User: The target is a gamma-butyrobetaine hydroxylase-like N-terminal domain-containing protein from Chloroflexota.

Target sequence: MRPTSITADRTKAILTITWDDGETSELPFKLLSDMCPCATCNEERNNPDPLKIIRPRSYELEAINPVGNYAISIMWRGGCRFGIYSWEYLREMADLLRGNASGDG

Starting minibinder: MIIEIRGGRVRLRFPWPPEGSGPGPQKIEQVEPMPESEARELRRRIRRAVRKGLSKEELFDEVVRIFDEFLPAFATQMRQNRHQLDMVFLLN

A model of the two together, with the target as the first chain:
């Protein structure tokens, strides 16, 4: 599954992806930042320590750049700058958001 | 990089993949609405900068400074892509 177009709308704070299967996904910046796949963000998200410091996350897009032919990097102003979002990861997020997850109610 | 200022919107688009080959999105772009009065002034500033006959680097930096006044987030993205100094303007 590969994107054919990626559009960041800074006013709506939505990343819109059209896919080669004809589907369109709208991913809020909040979701993208909250679910940043980099190791630091993942460790922070999964840290069970009740005393952990919870730093505010940035939802302001600073930059979006290609990474090879398989991903984009997203840098958040004043936040995480190391997230690499593969096409697979982006599609999984989009499917979960839409409720297409195989969790099958 | 393609900078489009028309139709009530400003779009900043980067060619992708850089080689123009292989599987991947044909475009990655950022978009923001802009009122026509503001867009007209932005176009005027860009046209003036282009007419100065600046080097590629000087023009890029001047256009970034102009965008800092109107759309600072786009200026930030442009700085991240300074290695792509070639600009195409779609103005109306």
């Amino acid at each position: 599954m590969r994107p054919t177009s990626i559009t960041a709308d800074r006013t709506k704070a939505i990343l819109t992806i059209t896919w080669d299967d004809g589907e369109t996904s709208e991913l809020p910046f909040k979701l993208l930042s909250d679910m940043c796949p980099c190791a630091t963000c993942n460790e922070e998200r999964n840290n069970p320590d009740p005393l952990k410091i919870i730093r505010p996350r940035s939802y302001e897009l600073e930059a979006i750049n290609p990474v090879g032919n398989y991903a984009i990097s997203i840098m958040w102003r004043g936040g995480c700058r190391f997230g690499i979002y593969s096409w697979e990861y982006l599609r999984e997020m989009a499917d979960l958001l839409r409720g297409n997850a195989s969790g099958d109610g | 990089m393609i900078i489009e200022i028309r139709g009530g919107r400003v779009r900043l688009r980067f060619p992708w993949p850089p080689e123009g080959s292989g599987p991947g999105p044909q475009k990655i772009e950022q978009v923001e609405p802009m009122p026509e009065s503001e867009a007209r002034e932005l176009r005027r500033r860009i046209r003036r900068a282009v007419r100065k006959g600046l080097s590629k680097e000087e023009l890029f930096d001047e256009v970034v400074r102009i965008f800092d006044e109107f759309l600072p987030a786009f200026a930030t993205q442009m700085r991240q892509n300074r290695h792509q100094l070639d600009m195409v303007f779609l103005l109306n």

All structures and outcomes here are computer predictions, untested by experiment.

The first step is P23H+A73M. The binder's loop residue Pro23 rests against the target's Arg2, and its helix residue Ala73 against Arg10. What happens?

Advisor: Computed binding stays about level, so the starting design is kept. His23 hydrogen-bonds to the target's Arg2 and touches Asn69, while Met73 reaches the target's Glu62 and Arg77 as well as Arg10. The added contacts bring no net benefit.

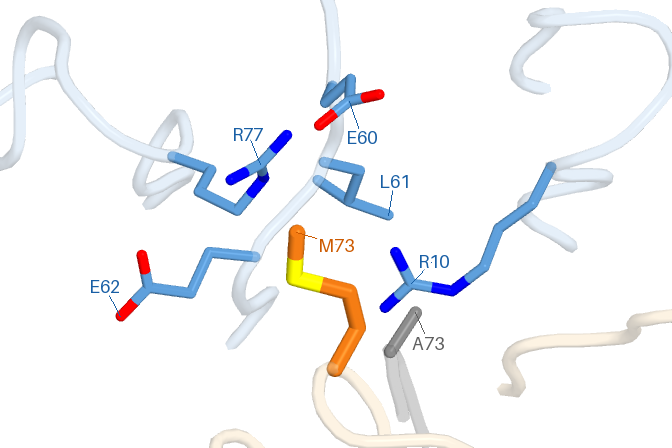
A73M is shown near the target's Arg10, Glu62 and Arg77, with the old side chain gray, the new one orange and target residues blue. In every panel, a dashed line is a polar contact in that particular model; the text counts only contacts that most of the models share.

User: What about G24S+K27Y? In the binder, loop residue Gly24 grazes the target's Pro3. Lys27, on the third strand, lies against the target's Ser5 and forms a backbone hydrogen bond with Ile6.

Advisor: Computed binding goes up, and both mutations are carried forward. Ser24 touches the target's Asn69, and Tyr27 keeps the lysine's contacts. The binder's Trp16 gains contact with Ile6 and a hydrogen bond to the Gly68 backbone, and its Pro17 meets Pro66, though Pro25 leaves Ile6. Tyrosine suits strands and may steady this one, but either mutation could be responsible.

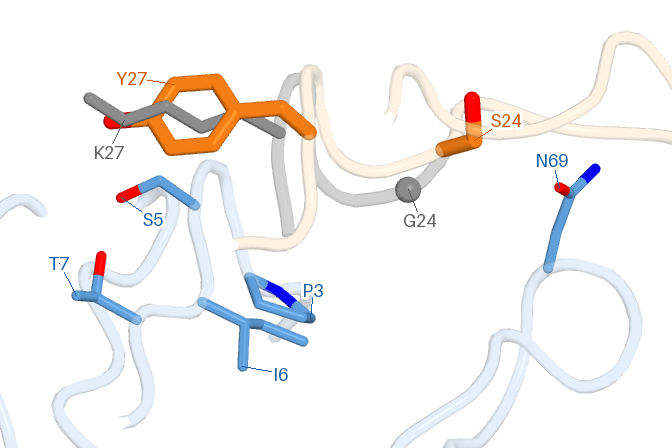
K27Y and G24S are shown with the target's Pro3, Ser5, Ile6 and Asn69.

User: Next is E29M. The binder's Glu29 pairs its backbone with the target's Ile6 and Ala8, and both touches and hydrogen-bonds to Thr7.

Advisor: Computed binding goes down sharply. Met29 preserves the backbone pairing and still touches Thr7, but the hydrogen bond to that residue is gone. The binder's Ile28 also shifts from the target's Ile6 toward Asn65. The threonine hydroxyl probably needs a polar partner, a role methionine fills poorly.

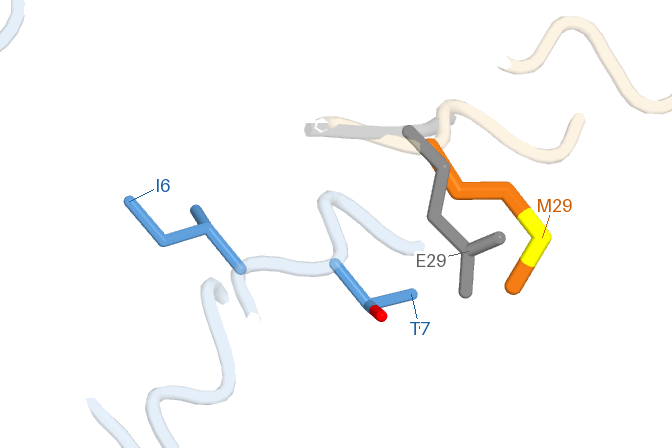
E29M is shown beside the target's Ile6 and Thr7.

User: How does Y27K+A73V fare? The binder's Tyr27 sits along the target's Ser5 and Ile6, and its Ala73 against Arg10.

Advisor: There is a large drop in computed binding, and the complex has no reliable predicted arrangement. Losing tyrosine may matter, as may placing valine, a poor helix former, in a helix. This step cannot separate the two.

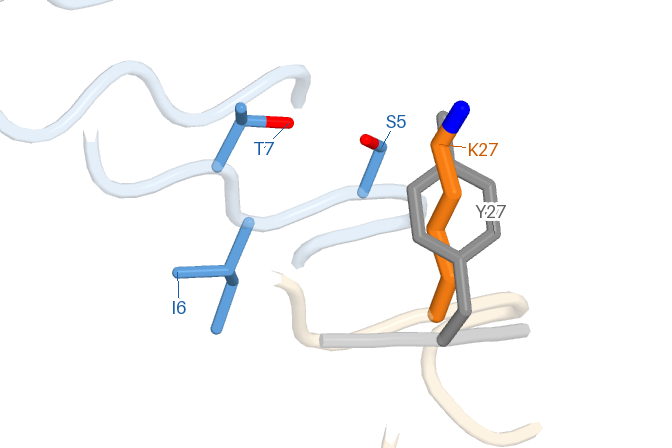
Y27K is shown with the target's Ser5, Ile6 and Thr7.

User: And Y27A+Q77M? Besides the binder's Tyr27, at the target's Ser5 and Ile6, this replaces its helix residue Gln77, which touches the target's Ala63 and hydrogen-bonds to Asn65 and the Ile64 backbone.

Advisor: Computed binding goes far down, leaving the binder's placement uncertain. Methionine cannot reproduce the amide's hydrogen bonds, and alanine favors strands less than tyrosine does. Either could contribute.

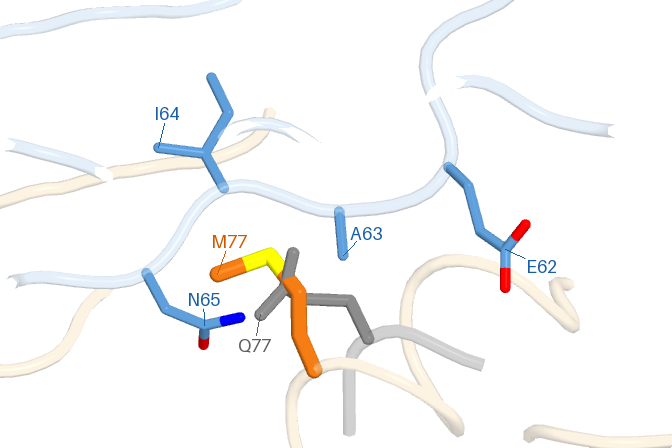
Q77M is shown with the target's Ala63, Ile64 and Asn65.

User: What does G22P+Y27K do? The binder's loop residue Gly22 just brushes the target's Asn69, and Tyr27 still lies along Ser5 and Ile6.

Advisor: It brings computed binding down. Lys27 retains the strand contacts, but Pro22 has no lasting contact with the target. The binder's Trp16 loses Ile6, Pro17 loses Pro66, and Ser21 loses its backbone hydrogen bond to Asn69. Proline may distort the loop. Every variant removing Tyr27 so far has suffered, which suggests it helps, though each carries another mutation.

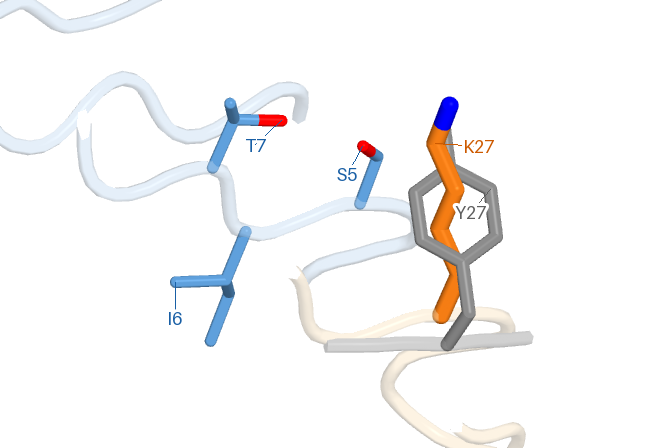
Y27K is shown next to the target's Ser5, Ile6 and Thr7.

User: Now take W16F+S21G. Trp16, on the binder's second strand, nestles against the target's Ile6, Pro66, Ile72 and Trp87 and hydrogen-bonds to the Gly68 backbone. The binder's Ser21 has that backbone bond to Asn69.

Advisor: Computed binding barely moves, and the best design so far stands. Phe16 touches only Pro66, and Gly21 makes no consistent contact. The binder adopts a different pose, however, so this does not show that tryptophan is dispensable in the original one.

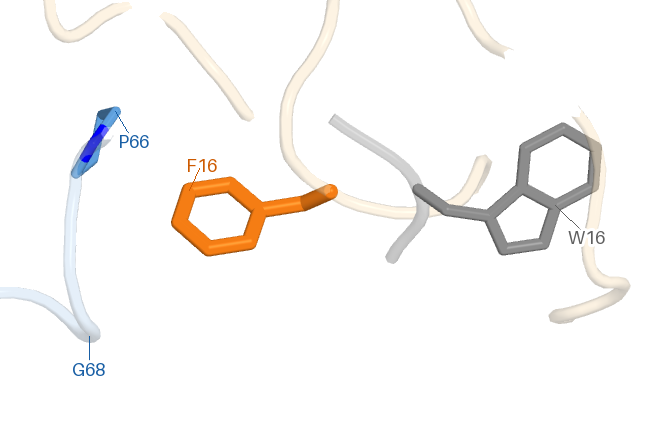
W16F is shown near the target's Pro66 and Gly68, with the old binder overlaid on the new pose.

User: What about Q77N alone? The binder's Gln77 touches the target's Ala63 and hydrogen-bonds to Asn65 and the Ile64 backbone.

Advisor: Up goes computed binding, making this the best design so far. Asn77 keeps the same contacts with a shorter side chain. The binder's Ile28 now reaches the target's Ile72, Gln30 hydrogen-bonds to the Glu62 backbone, and Glu32 forms a salt bridge with Arg10. Meanwhile, its Trp16 lets go of Ile6, Gly68 and Ile72. The shorter amide may let the helix and strand settle more favorably against the target.

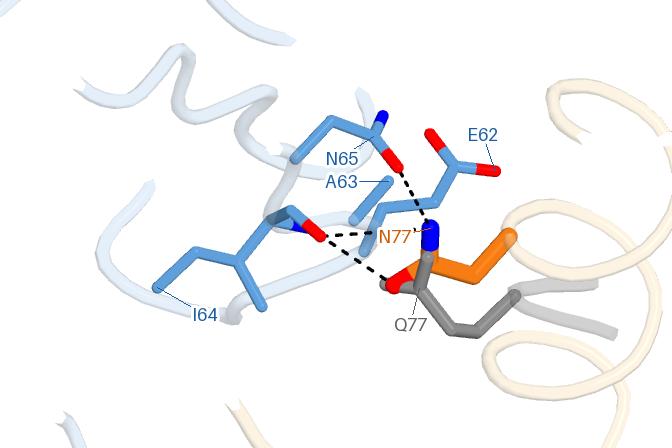
Q77N is shown with the target's Ala63, Ile64 and Asn65.

User: Next door in the binder's helix is T76H. Thr76 rests on the target's Glu62 and hydrogen-bonds to it.

Advisor: Computed binding goes down. His76 still touches Glu62, but hydrogen-bonds to the target's Arg81 instead. A small hydroxyl donor seems to suit the glutamate better than the bulkier ring does.

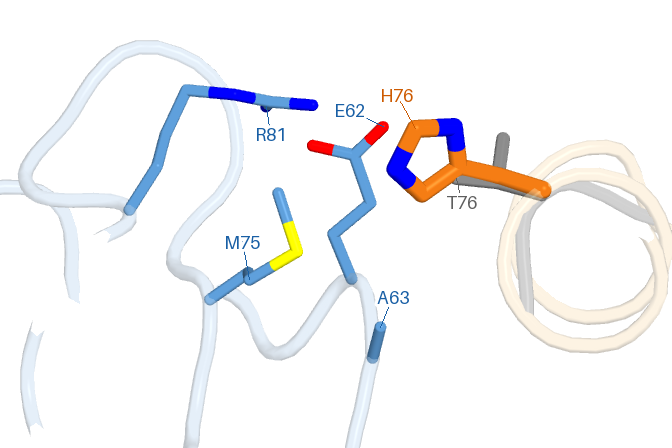
T76H is shown with the target's Glu62 and Arg81.

User: How about I28W+F74S? The binder's Ile28 fits among the target's Ile6, Ile64, Pro66 and Ile72, and its Phe74 lies against Arg10.

Advisor: This pair sends computed binding steeply down, with no dependable pose. Tryptophan may be too large for that hydrophobic patch, while serine removes an aromatic surface beside the arginine. Their shares of the loss are unknown.

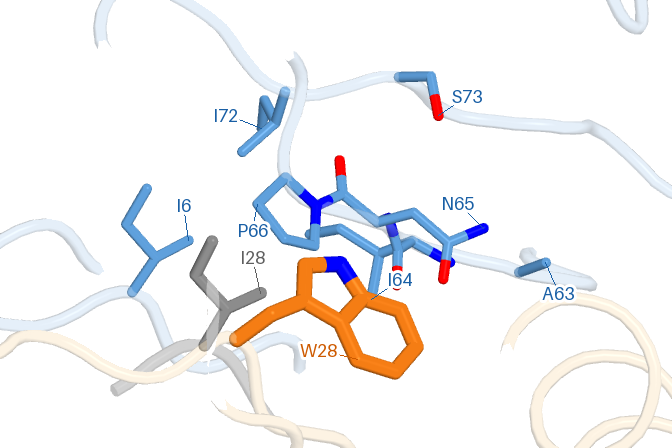
I28W is shown among the target's Ile6, Ile64, Pro66 and Ile72, with the variant overlaid on the earlier pose.

User: Then comes Q26F+Q30R. The binder's Gln26 touches the target's Thr4. Its Gln30 touches Leu61 and hydrogen-bonds to Arg10 and the Glu62 backbone.

Advisor: Computed binding goes down heavily, and the binder finds no convincing position. Arg30 would put a positive charge near the target's Arg10, and Phe26 a bulky nonpolar ring beside Thr4. Both are plausible causes.

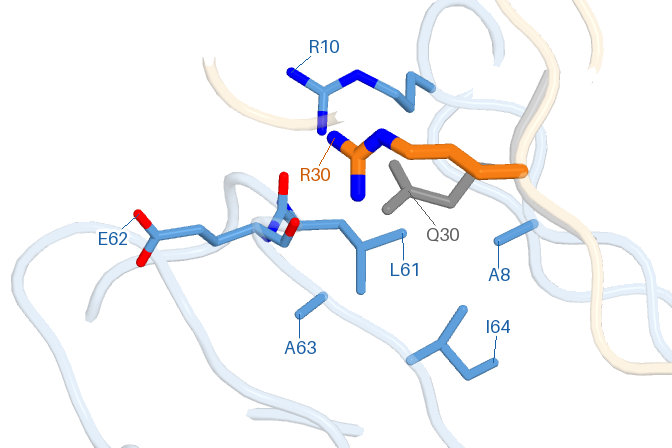
Q30R is shown near the target's Arg10, Leu61 and Glu62, with the variant overlaid on the earlier pose.

User: What follows from F14Y+A73P? Phe14, on the binder's second strand, skims the target's Ile64 and Asn65. The binder's Ala73 currently leans on Glu62.

Advisor: The result is a fall in computed binding. Tyr14 remains only lightly in contact, and Pro73 touches the target's Arg10 instead of Glu62. The binder's Ile28 loses Ile72, and Gln30 loses its bond to the Glu62 backbone. Proline may disturb the helix, although the tyrosine cannot be ruled out.

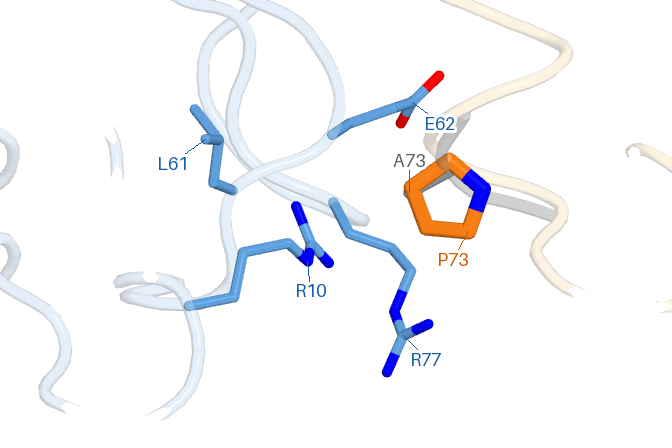
A73P is shown with the target's Arg10 and Glu62.

User: And A73S+N77D? The binder's Ala73 touches the target's Glu62, while Asn77 touches Ala63 and hydrogen-bonds to Asn65 and the Ile64 backbone.

Advisor: Computed binding goes a long way down, and no clear pose emerges. Aspartate has nearly the shape of asparagine, but cannot donate a hydrogen bond to a backbone carbonyl and brings negative charge near the target's Glu62. That could explain the loss, though serine may contribute too.

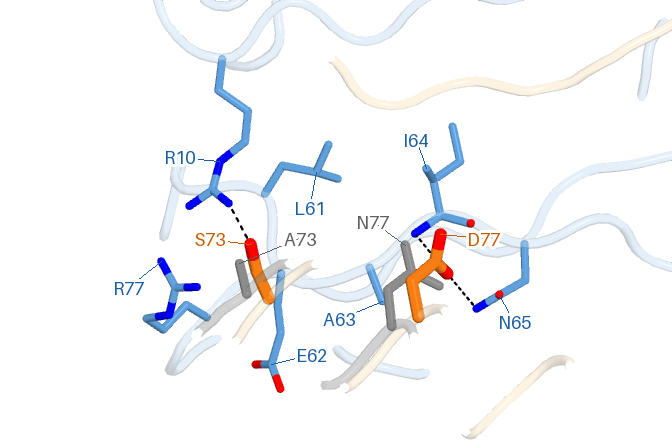
N77D and A73S are shown with the target's Arg10, Glu62, Ile64 and Asn65.

User: What about F14W+N77H? The binder's Phe14 lightly touches the target's Ile64 and Asn65, the same residues that its Asn77 hydrogen-bonds to.

Advisor: Here too computed binding plunges, without a trustworthy pose. Both replacements enlarge side chains facing the same stretch of target, so crowding is possible. Histidine may also miss the amide's bonding geometry.

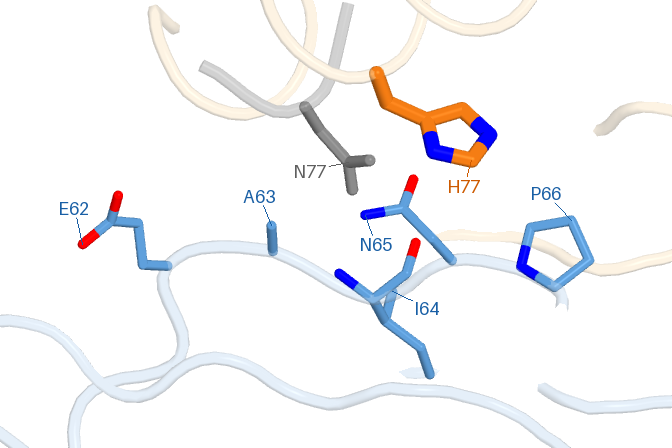
N77H is shown with the target's Ala63, Ile64 and Asn65.

User: Consider I28S+E32I. The binder's Ile28 contacts the target's Ile6, Ile64, Pro66 and Ile72, and its Glu32 lies against Arg10 in a salt bridge.

Advisor: Computed binding goes down by a wide margin, and the docking becomes uncertain. Serine would leave the hydrophobic patch poorly filled, and isoleucine cannot pair with the arginine's charge. Neither effect is tested alone.

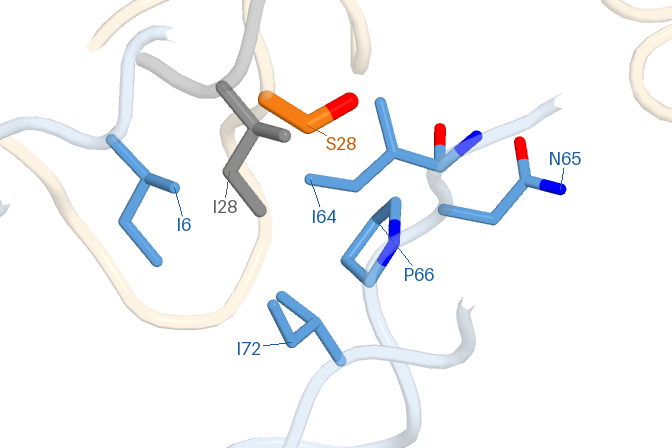
I28S is shown among the target's Ile6, Ile64, Pro66 and Ile72, with the variant overlaid on the earlier pose.

User: How does Q26N+P33E turn out? At opposite ends of the binder's third strand, Gln26 touches the target's Thr4 and Pro33 touches Thr11.

Advisor: Computed binding goes up greatly, and both mutations are kept. Asn26 still touches Thr4, while Glu33 stays against Thr11 and adds a backbone hydrogen bond to it. The binder's Trp16 regains Ile72, Ile28 meets Asn65 and Ala73 returns to Arg10, though Gln30 loses its bond to Arg10. Proline has no backbone NH, so replacing it may extend the strand pairing. Asn26 could share the credit.

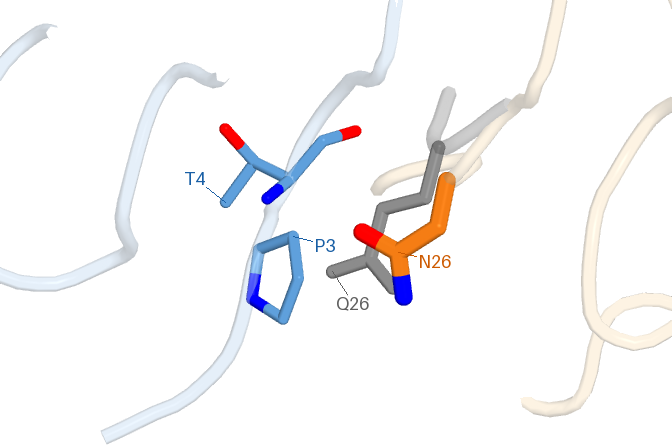
Q26N is shown beside the target's Pro3 and Thr4.

User: Which design is best overall, and what does this target want from a binder?

Advisor: The best carries G24S+Q26N+K27Y+P33E+Q77N. Its interface is confidently predicted, and its computed binding is far above that of the start.

Final sequence: MIIEIRGGRVRLRFPWPPEGSGPSPNYIEQVEEMPESEARELRRRIRRAVRKGLSKEELFDEVVRIFDEFLPAFATNMRQNRHQLDMVFLLN

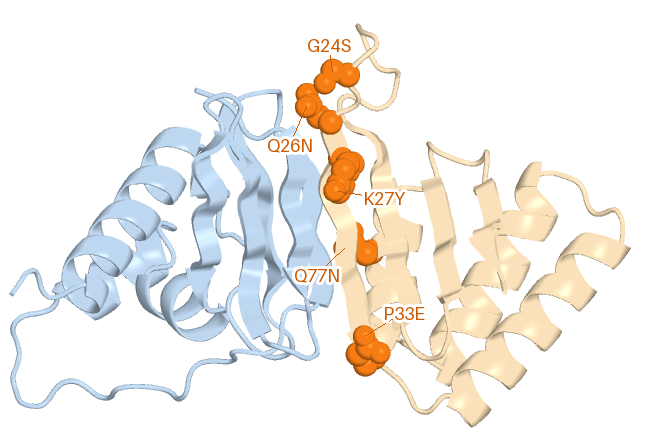
The final complex is shown with the target pale blue, the binder pale orange and side chains that differ from the start as orange spheres.

The predictions favor a binder strand running along the target from Thr4 to Thr11, secured by backbone hydrogen bonds from binder positions 27, 29, 31 and 33. Glu29 supplies a polar partner for the target's Thr7. Tyr27, Asn26 and Glu33 also appear favorable, though each arrives in a pair. A medium-sized hydrophobic residue, the binder's Ile28, suits the patch around the target's Ile6 and Ile64, with the binder's Trp16 covering Pro66, Ile72 and Trp87. The target's Arg10 is met by the binder's acidic Glu32 and aromatic Phe74.

On the binder's helix, the predictions favor small polar side chains: Thr76 for the target's Glu62, and Asn77 for its Asn65 and Ile64 backbone.

The clearest changes to avoid in the binder are methionine at 29 and histidine at 76. Paired mutations also argue, less directly, against a very large or small polar residue at 28, positive charge at 30, proline at 22 or 73, and giving up the amide at 77.